A glutamate on one helix of the secretion activating protein from Enterobacteriaceae was the most distinctive residue of the site described here. Its acidic side chain sat beside a hydrophobic patch of leucines and a valine, and the starting nanobody (VHH) met it with the backbone of its CDR2 loop. All structures and effects on binding below came from computation, and none was measured.

Target sequence: MNPIIDGIIALEGGYVFNPKDKGGATHWGITEATARAHGYAGDMRDLTRTEAYAILEEDYWIKPGFDVISTLSWPVSFELCDAAVNIGAYHPSAWLQRWLNVFNHEGKRYPDIHVDGNIGPRTLAALEHYLVRRGQEGEAVLVKALNCSQGEYYLNVAEKTTTTNNLFMAGLRIE

Starting nanobody: DVQLVESGGGLVQPGGSLRLSCAASESDFRLSFMAWYRQGPGEQRELVAVIGPLGGTDYADSVKGRFTISRDNAKNMVYLLMSNLRPEDTAVYYCNRWDGGPWGQGTQVTVSS

The predicted pose of the binder on its target:
């Protein structure tokens, strides 16, 4: 069970439809477009909590590889997923790769990995080596580093979108 | 219920080798970082080696190049191969989860000069 996904479902709750909203109907935090992309053909009012959970889990936990990260570190996987539900998985995954490169003692502990935003065997090996070396203290440092990257990302978005205070405030709430 | 059983210790001459074994319960082993520790006479317990669930390892500087930690996930076993043993390696050796837990009785390694 992923508490981030459960939290989305709990907060979004009910069926919402605003004719002026480009996203269409929403239920459990799932837009109609997303539900259709996952093969759901029914009425959005009838989308079950279990179906919504499976859709969100596939997009924000399994496809990005955060489920595999969680076998090494639940706190790191949680932080990545928390960022990804708001901004997609590319940036959080790339931040992880960049911080692992920074923390490898110029390659002495493990080699630099390719920063491509795809969590594969090389990223997993680097994370494992980081954790066997640094333990729980290093785990906490890595989570804080990811939070710093997220904060910088939202600051940059706010600076570029001078008229869009709504996006900036939404990002801060999720942080 | 957690049970860690260390074995394989003994008396050995300097330069010799020993292989320690740690049997762990299935529930504690599969997703855990596992470690070997040692405690010499009058000393605090110290970390010797760590192995992650995917097989990545790290070692204390004092044992690098001489000790090898390994695991067999199918058998819920962790091993420590000790080579080129020195008198300062004399200690009771323990295995445990990296994040802690109940200690077993350990296995005595004695390297006589």
């Amino acid at each position: 069970m992923n508490p981030i996904i459960d939290g989305i479902i709990a907060l979004e709750g009910g069926y919402v439809f605003n004719p002026k909203d480009k996203g269409g109907a929403t239920h459990w935090g799932i837009t109609e477009a997303t539900a259709r992309a996952h093969g759901y053909a029914g009425d959005m009012r009838d989308l079950t909590r279990t179906e919504a959970y499976a859709i969100l889990e596939e997009d924000y936990w399994i496809k990005p590889g955060f489920d595999v990260i969680s076998t090494l570190s639940w706190p790191v996987s949680f932080e990545l997923c928390d960022a990804a539900v708001n901004i997609g998985a590319y940036h959080p995954s790339a931040w992880l790769q960049r911080w692992l490169n920074v923390f490898n003692h110029e390659g002495k502990r493990y080699p630099d990995i390719h920063v491509d935003g795809n969590i594969g065997p090389r990223t997993l090996a680097a994370l494992e080596h980081y954790l066997v070396r640094r333990g729980q203290e290093g785990e906490a440092v890595l989570v804080k580093a990811l939070n710093c990257s997220q904060g910088e990302y939202y600051l940059n978005v706010a600076e570029k979108t001078t008229t869009t205070n709504n996006l900036f405030m939404a990002g801060l709430r999720i942080e | 219920d957690v049970q860690l059983v260390e074995s394989g210790g003994g008396l050995v001459q300097p330069g010799g080798s020993l292989r320690l074994s740690c049997a762990a319960s299935e529930s504690d082993f599969r997703l855990s970082f596992m470690a070997w520790y040692r405690q010499g006479p009058g000393e605090q317990r110290e970390l010797v080696a760590v192995i992650g669930p995917l097989g990545g390892t790290d070692y204390a500087d004092s044992v690098k190049g001489r000790f090898t930690i390994s695991r067999d996930n199918a058998k819920n076993m962790v091993y420590l191969l000790m080579s080129n043993l020195r008198p300062e390696d004399t200690a009771v050796y323990y295995c445990n989860r990296w994040d802690g837990g109940p200690w077993g009785q350990g296995t005595q390694v004695t390297v006589s000069s």

Residues are numbered sequentially along each chain, without an antibody numbering scheme. On the target, the site comprised the helical residues T71, L72, E128, H129, L131, V132, R133, R134 and Q136, together with G135 in a loop.

In the starting model, the backbone of binder residues L54, G55 and G56 hydrogen-bonded to target E128, the glutamate in question. Binder F33 lay on the hydrophobic patch, with V50 against target V132 and P53 against target L72. Binder D58 formed a salt bridge with target R133, and binder W98 rested on target G135. Framework residue K64 sat near the like charges of target R109 and R133. Each trial was built on the best design so far, called the baseline, and compared with it.

Trial 1 made W98→Y in CDR3, which was expected to enhance affinity. The tryptophan had rested only on target G135. The tyrosine kept that contact, reached target V132 and hydrogen-bonded to its backbone, while binder D99 came into contact with target Q136. Carbonyls near the end of a helix often lack partners, so a hydroxyl was plausibly well suited here. Y98 joined the baseline.

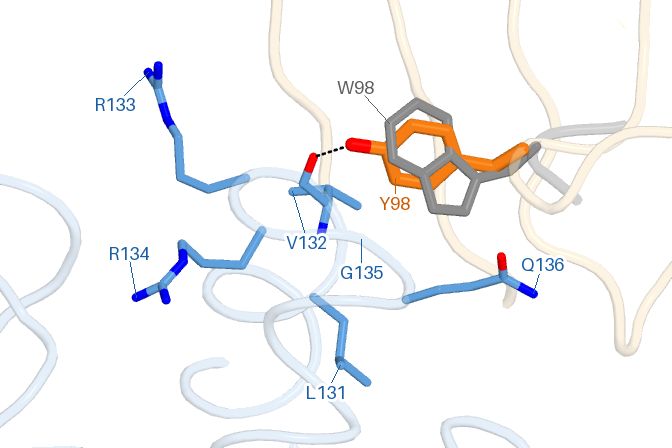
W98→Y beside target V132, G135 and Q136, with the old side chain in gray, the new one in orange and target residues in blue. Only one of the repeated predictions is pictured each time, with dashes for its possible hydrogen bonds; the text counts only contacts that most of the models share.

Trial 2, F33→Y in CDR1, gave a large predicted loss. The phenylalanine had lain against target L72, E128, L131 and V132, but the variant could not be placed reliably, so its contacts were unknown. A hydroxyl on this largely nonpolar patch may have been crowded or left without a partner. F33 stayed.

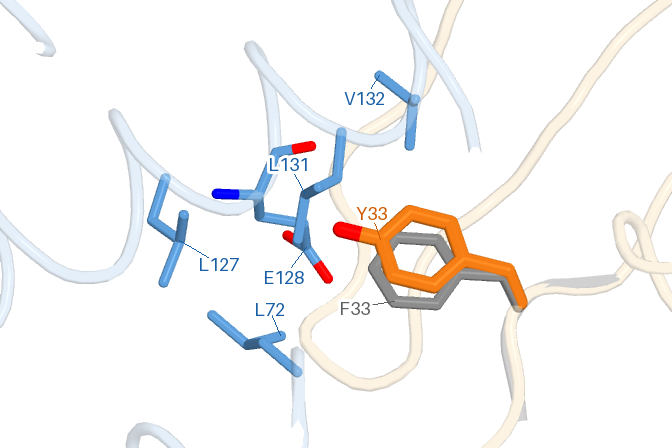
F33→Y laid onto the baseline pose, among target L72, E128, L131 and V132.

Trial 3 introduced G56→T in CDR2, and predicted affinity was essentially unchanged. The threonine retained the glycine's backbone hydrogen bond to target E128, added another bond to that residue, and made contact with E128, H129 and V132. However, binder G55 lost its own backbone bond to E128. The gain and the loss may have cancelled, and the mutation was not adopted.

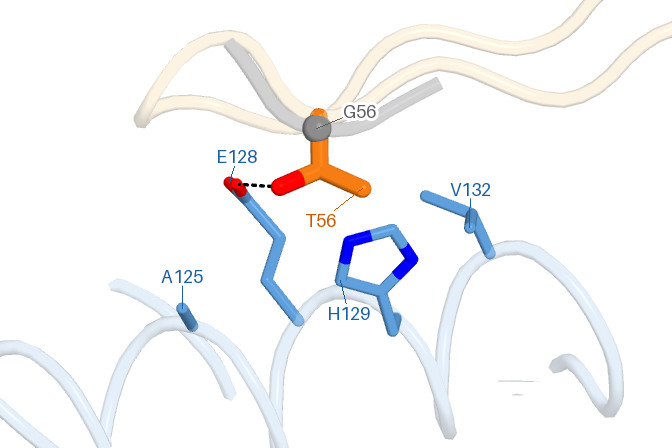
G56→T next to target E128, H129 and V132.

In trial 4, Y98→F was predicted to be very harmful. Phenylalanine kept the ring but lacked the hydroxyl that could bond to the backbone of target V132, and no dependable binding arrangement emerged. This supported the inference that the tyrosine's advantage lay in its hydrogen bond, beyond simply being smaller than tryptophan. The baseline kept Y98.

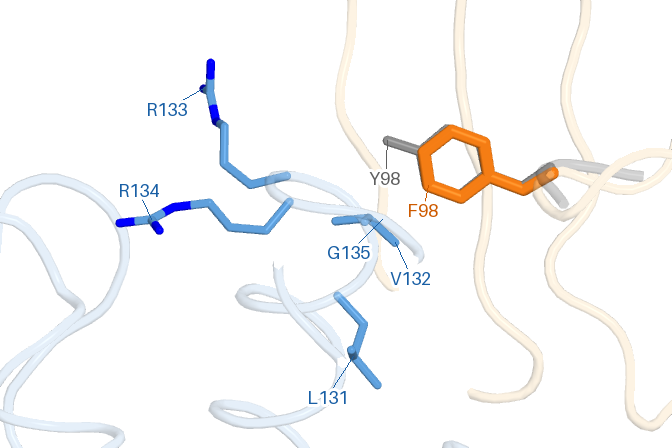
Y98→F near target V132, R133 and G135.

Trial 5 tested D58→I in CDR2, and predicted affinity was far lower. The aspartate had touched target V132 and R133 and formed a salt bridge with the arginine. Isoleucine might have suited the valine, but it offered nothing to the positive charge. The variant's placement was uncertain, so the missing salt bridge was only the likely cause. D58 was retained.

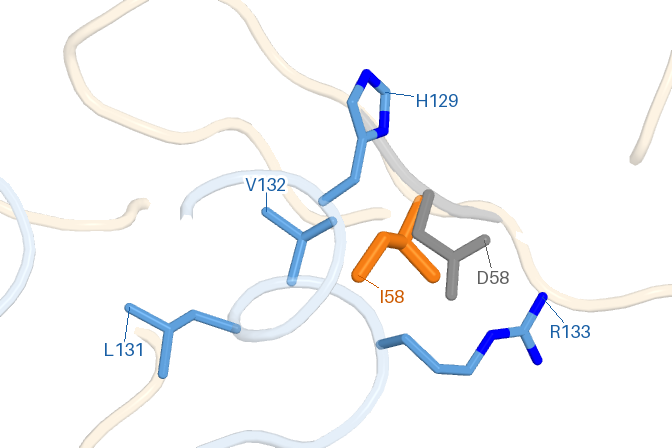
D58→I superimposed on the baseline pose, beside target V132 and R133.

Trial 6, G56→K, was expected to reduce affinity sharply. The glycine had bonded to target E128 through its backbone, whereas the lysine variant yielded no trustworthy model of the complex. A positive charge near a glutamate can look attractive, but this long side chain probably had too little room where the loop met the helix. It was discarded.

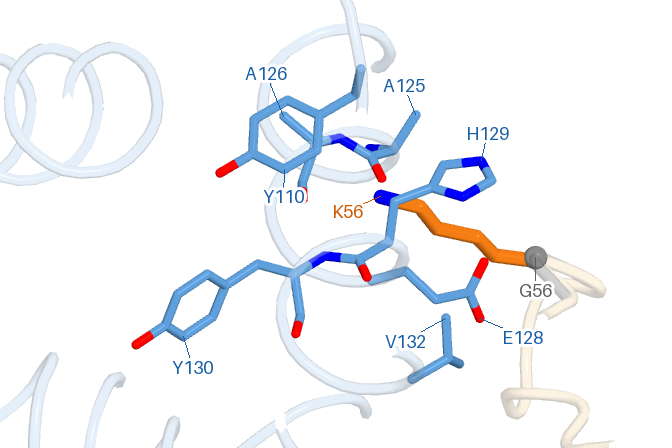
G56→K overlaid on the baseline pose, near target E128, H129 and V132.

Trial 7 made G55→Q in CDR2, with a predicted loss as the result. The glycine's backbone hydrogen bond to target E128 disappeared, and the glutamine only grazed that residue. Glycine can take backbone angles that strain other amino acids, so the turn may have needed it to face the glutamate. G55 remained.

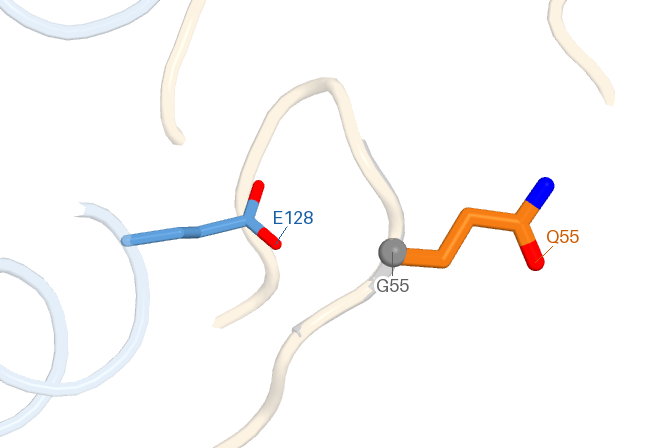
G55→Q alongside target E128.

Trial 8 brought L54→Y into CDR2, and predicted affinity was much higher. The leucine had lain against target L72 and E128, with a backbone hydrogen bond to the latter. The tyrosine preserved all of this and extended to target T71, which it both touched and hydrogen-bonded. Its ring apparently covered the nonpolar surface while carrying a hydroxyl out to a polar partner. Y54 was carried forward with Y98.

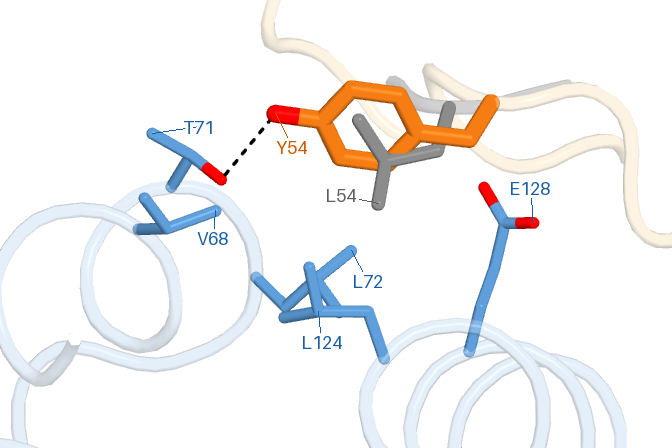
L54→Y against target T71, L72 and E128.

In trial 9, Y54→Q produced a large predicted loss. The glutamine still touched target E128 and kept the backbone bond, but it lost all contact with target T71 and L72. Since both leucine and tyrosine had covered L72, the position appeared to need nonpolar bulk, for which a flexible polar side chain was no substitute. Y54 stayed in the baseline.

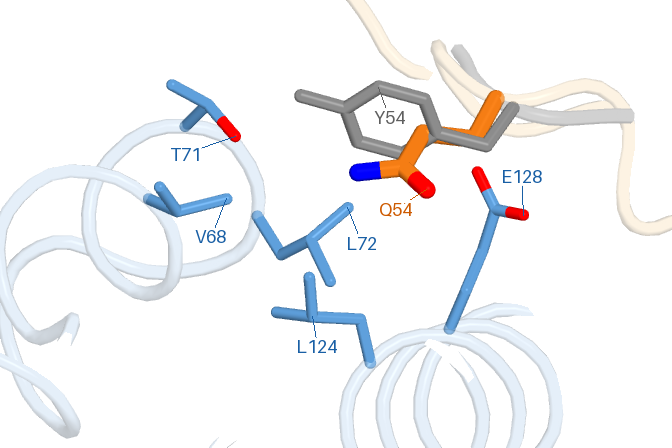
Y54→Q with target T71, L72 and E128.

Trial 10, G52→V in CDR2, was predicted to be strongly harmful. The glycine had only brushed target E128 and V132, which might have suggested a gap to fill, yet the valine variant found no convincing fit. A branched side chain may have crowded the helix or distorted the loop that bonded to E128. The glycine was kept.

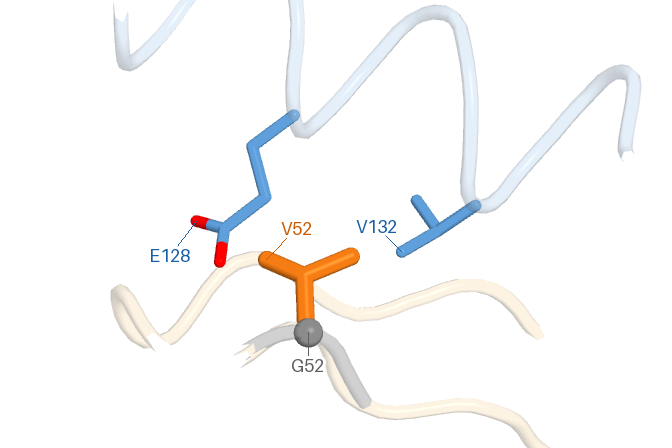
G52→V placed on the baseline pose, near target E128 and V132.

Trial 11 tried G52→E, and predicted affinity again fell steeply. The variant's position on the target was unresolved, and a new negative charge where glycine had skimmed target E128 could have been repelled. Because neutral valine had also fared badly, lack of space or a need for glycine's flexibility was the simpler shared explanation. The baseline did not change.

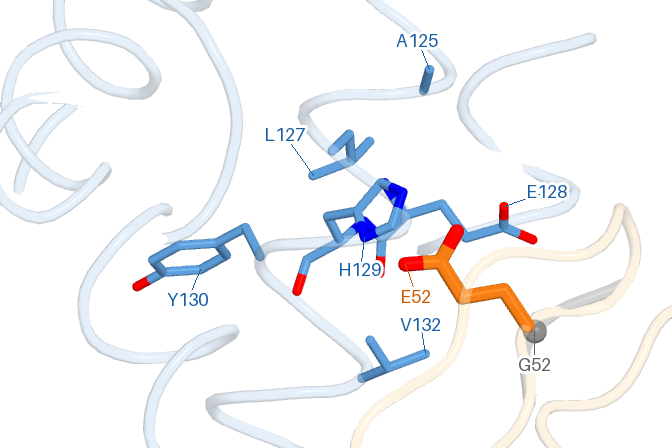
G52→E laid over the baseline pose, close to target E128, H129 and V132.

In trial 12, L31→P in CDR1 was predicted to be harmless, though it brought no benefit. The leucine touched target T71 in the baseline, and the proline did the same. Such different side chains performing alike suggested an undemanding contact at the rim of the site. L31 was left in place.

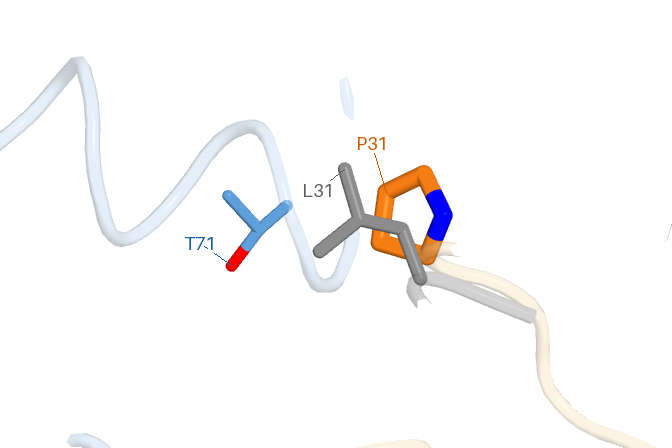
L31→P next to target T71.

Trial 13, F33→W, was expected to reduce affinity greatly. Where phenylalanine had fitted against target L72, E128, L131 and V132, tryptophan gave no reliable complex. Both replacements tried here were larger and added a polar group, so the patch seemed to suit a plain ring of phenylalanine's size. F33 was retained.

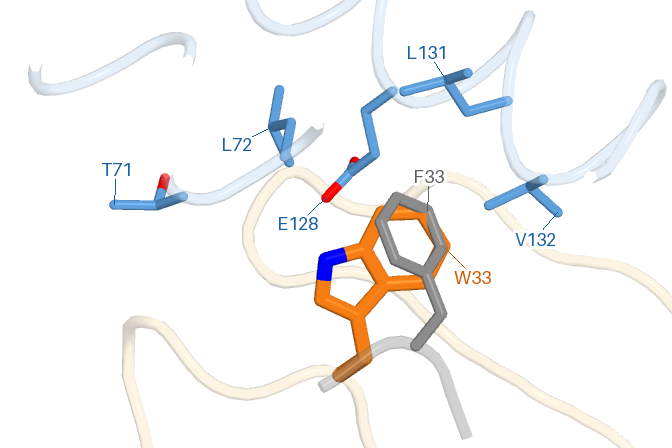
F33→W among target L72, E128, L131 and V132.

Trial 14 made G56→A, which gave a predicted gain. The alanine held the backbone hydrogen bond to target E128 and added contacts with E128, H129 and V132. Threonine had reached the same residues on an earlier baseline, but alanine did so without costing binder G55 its bond. A methyl group seemed just enough to fill the space without disturbing the loop. A56 entered the baseline.

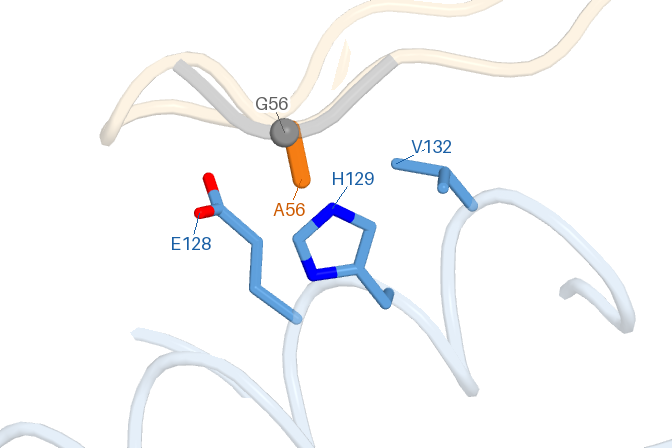
G56→A against target E128, H129 and V132.

Trial 15 tested A56→R, and predicted affinity was far lower. The alanine had nestled against target E128, H129 and V132, while the arginine variant could not be positioned with any certainty. As with lysine, a long, positively charged side chain probably did not fit, despite the nearby glutamate. A56 was kept.

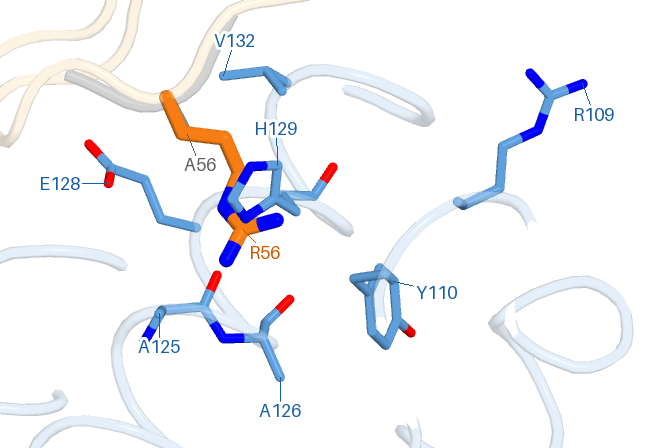
A56→R superimposed on the baseline pose, near target R109, E128, H129 and V132.

The best design overall carried L54→Y + G56→A + W98→Y. Its predicted affinity was far higher than that of the starting nanobody, and its interface was modelled with confidence.

Final nanobody: DVQLVESGGGLVQPGGSLRLSCAASESDFRLSFMAWYRQGPGEQRELVAVIGPYGATDYADSVKGRFTISRDNAKNMVYLLMSNLRPEDTAVYYCNRYDGGPWGQGTQVTVSS

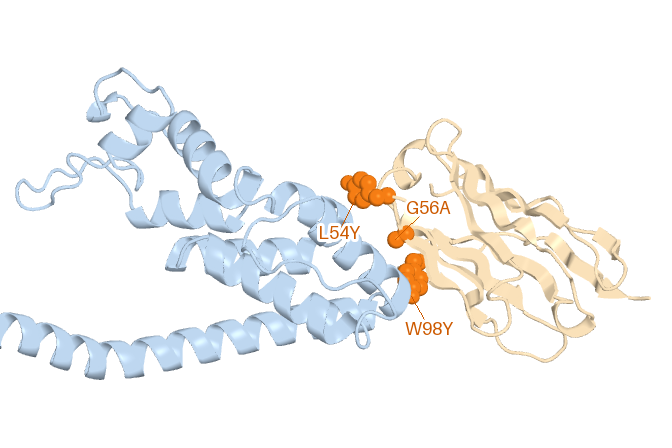
The whole final complex, with the target in pale blue, the binder in pale orange and the side chains that differ from the start as orange spheres.

Taken together, the predictions favored a binder that met target E128 with the backbone of positions 54 to 56 and covered the neighboring hydrophobic patch with F33, supported by V50 and P53. They favored a tight CDR2, with glycine at 52 and 55 and alanine at 56. At either end of the site they favored a tyrosine with a hydrogen-bonding partner, Y54 for target T71 and Y98 for the backbone of target V132, along with an acidic residue at 58 facing target R133. Position 31 accepted either leucine or proline. The changes to avoid, by these predictions, were enlarging the ring at 33, adding side chains at 52 or 55, placing long basic residues at 56, and giving up the nonpolar bulk at 54, the charge at 58 or the hydroxyl at 98.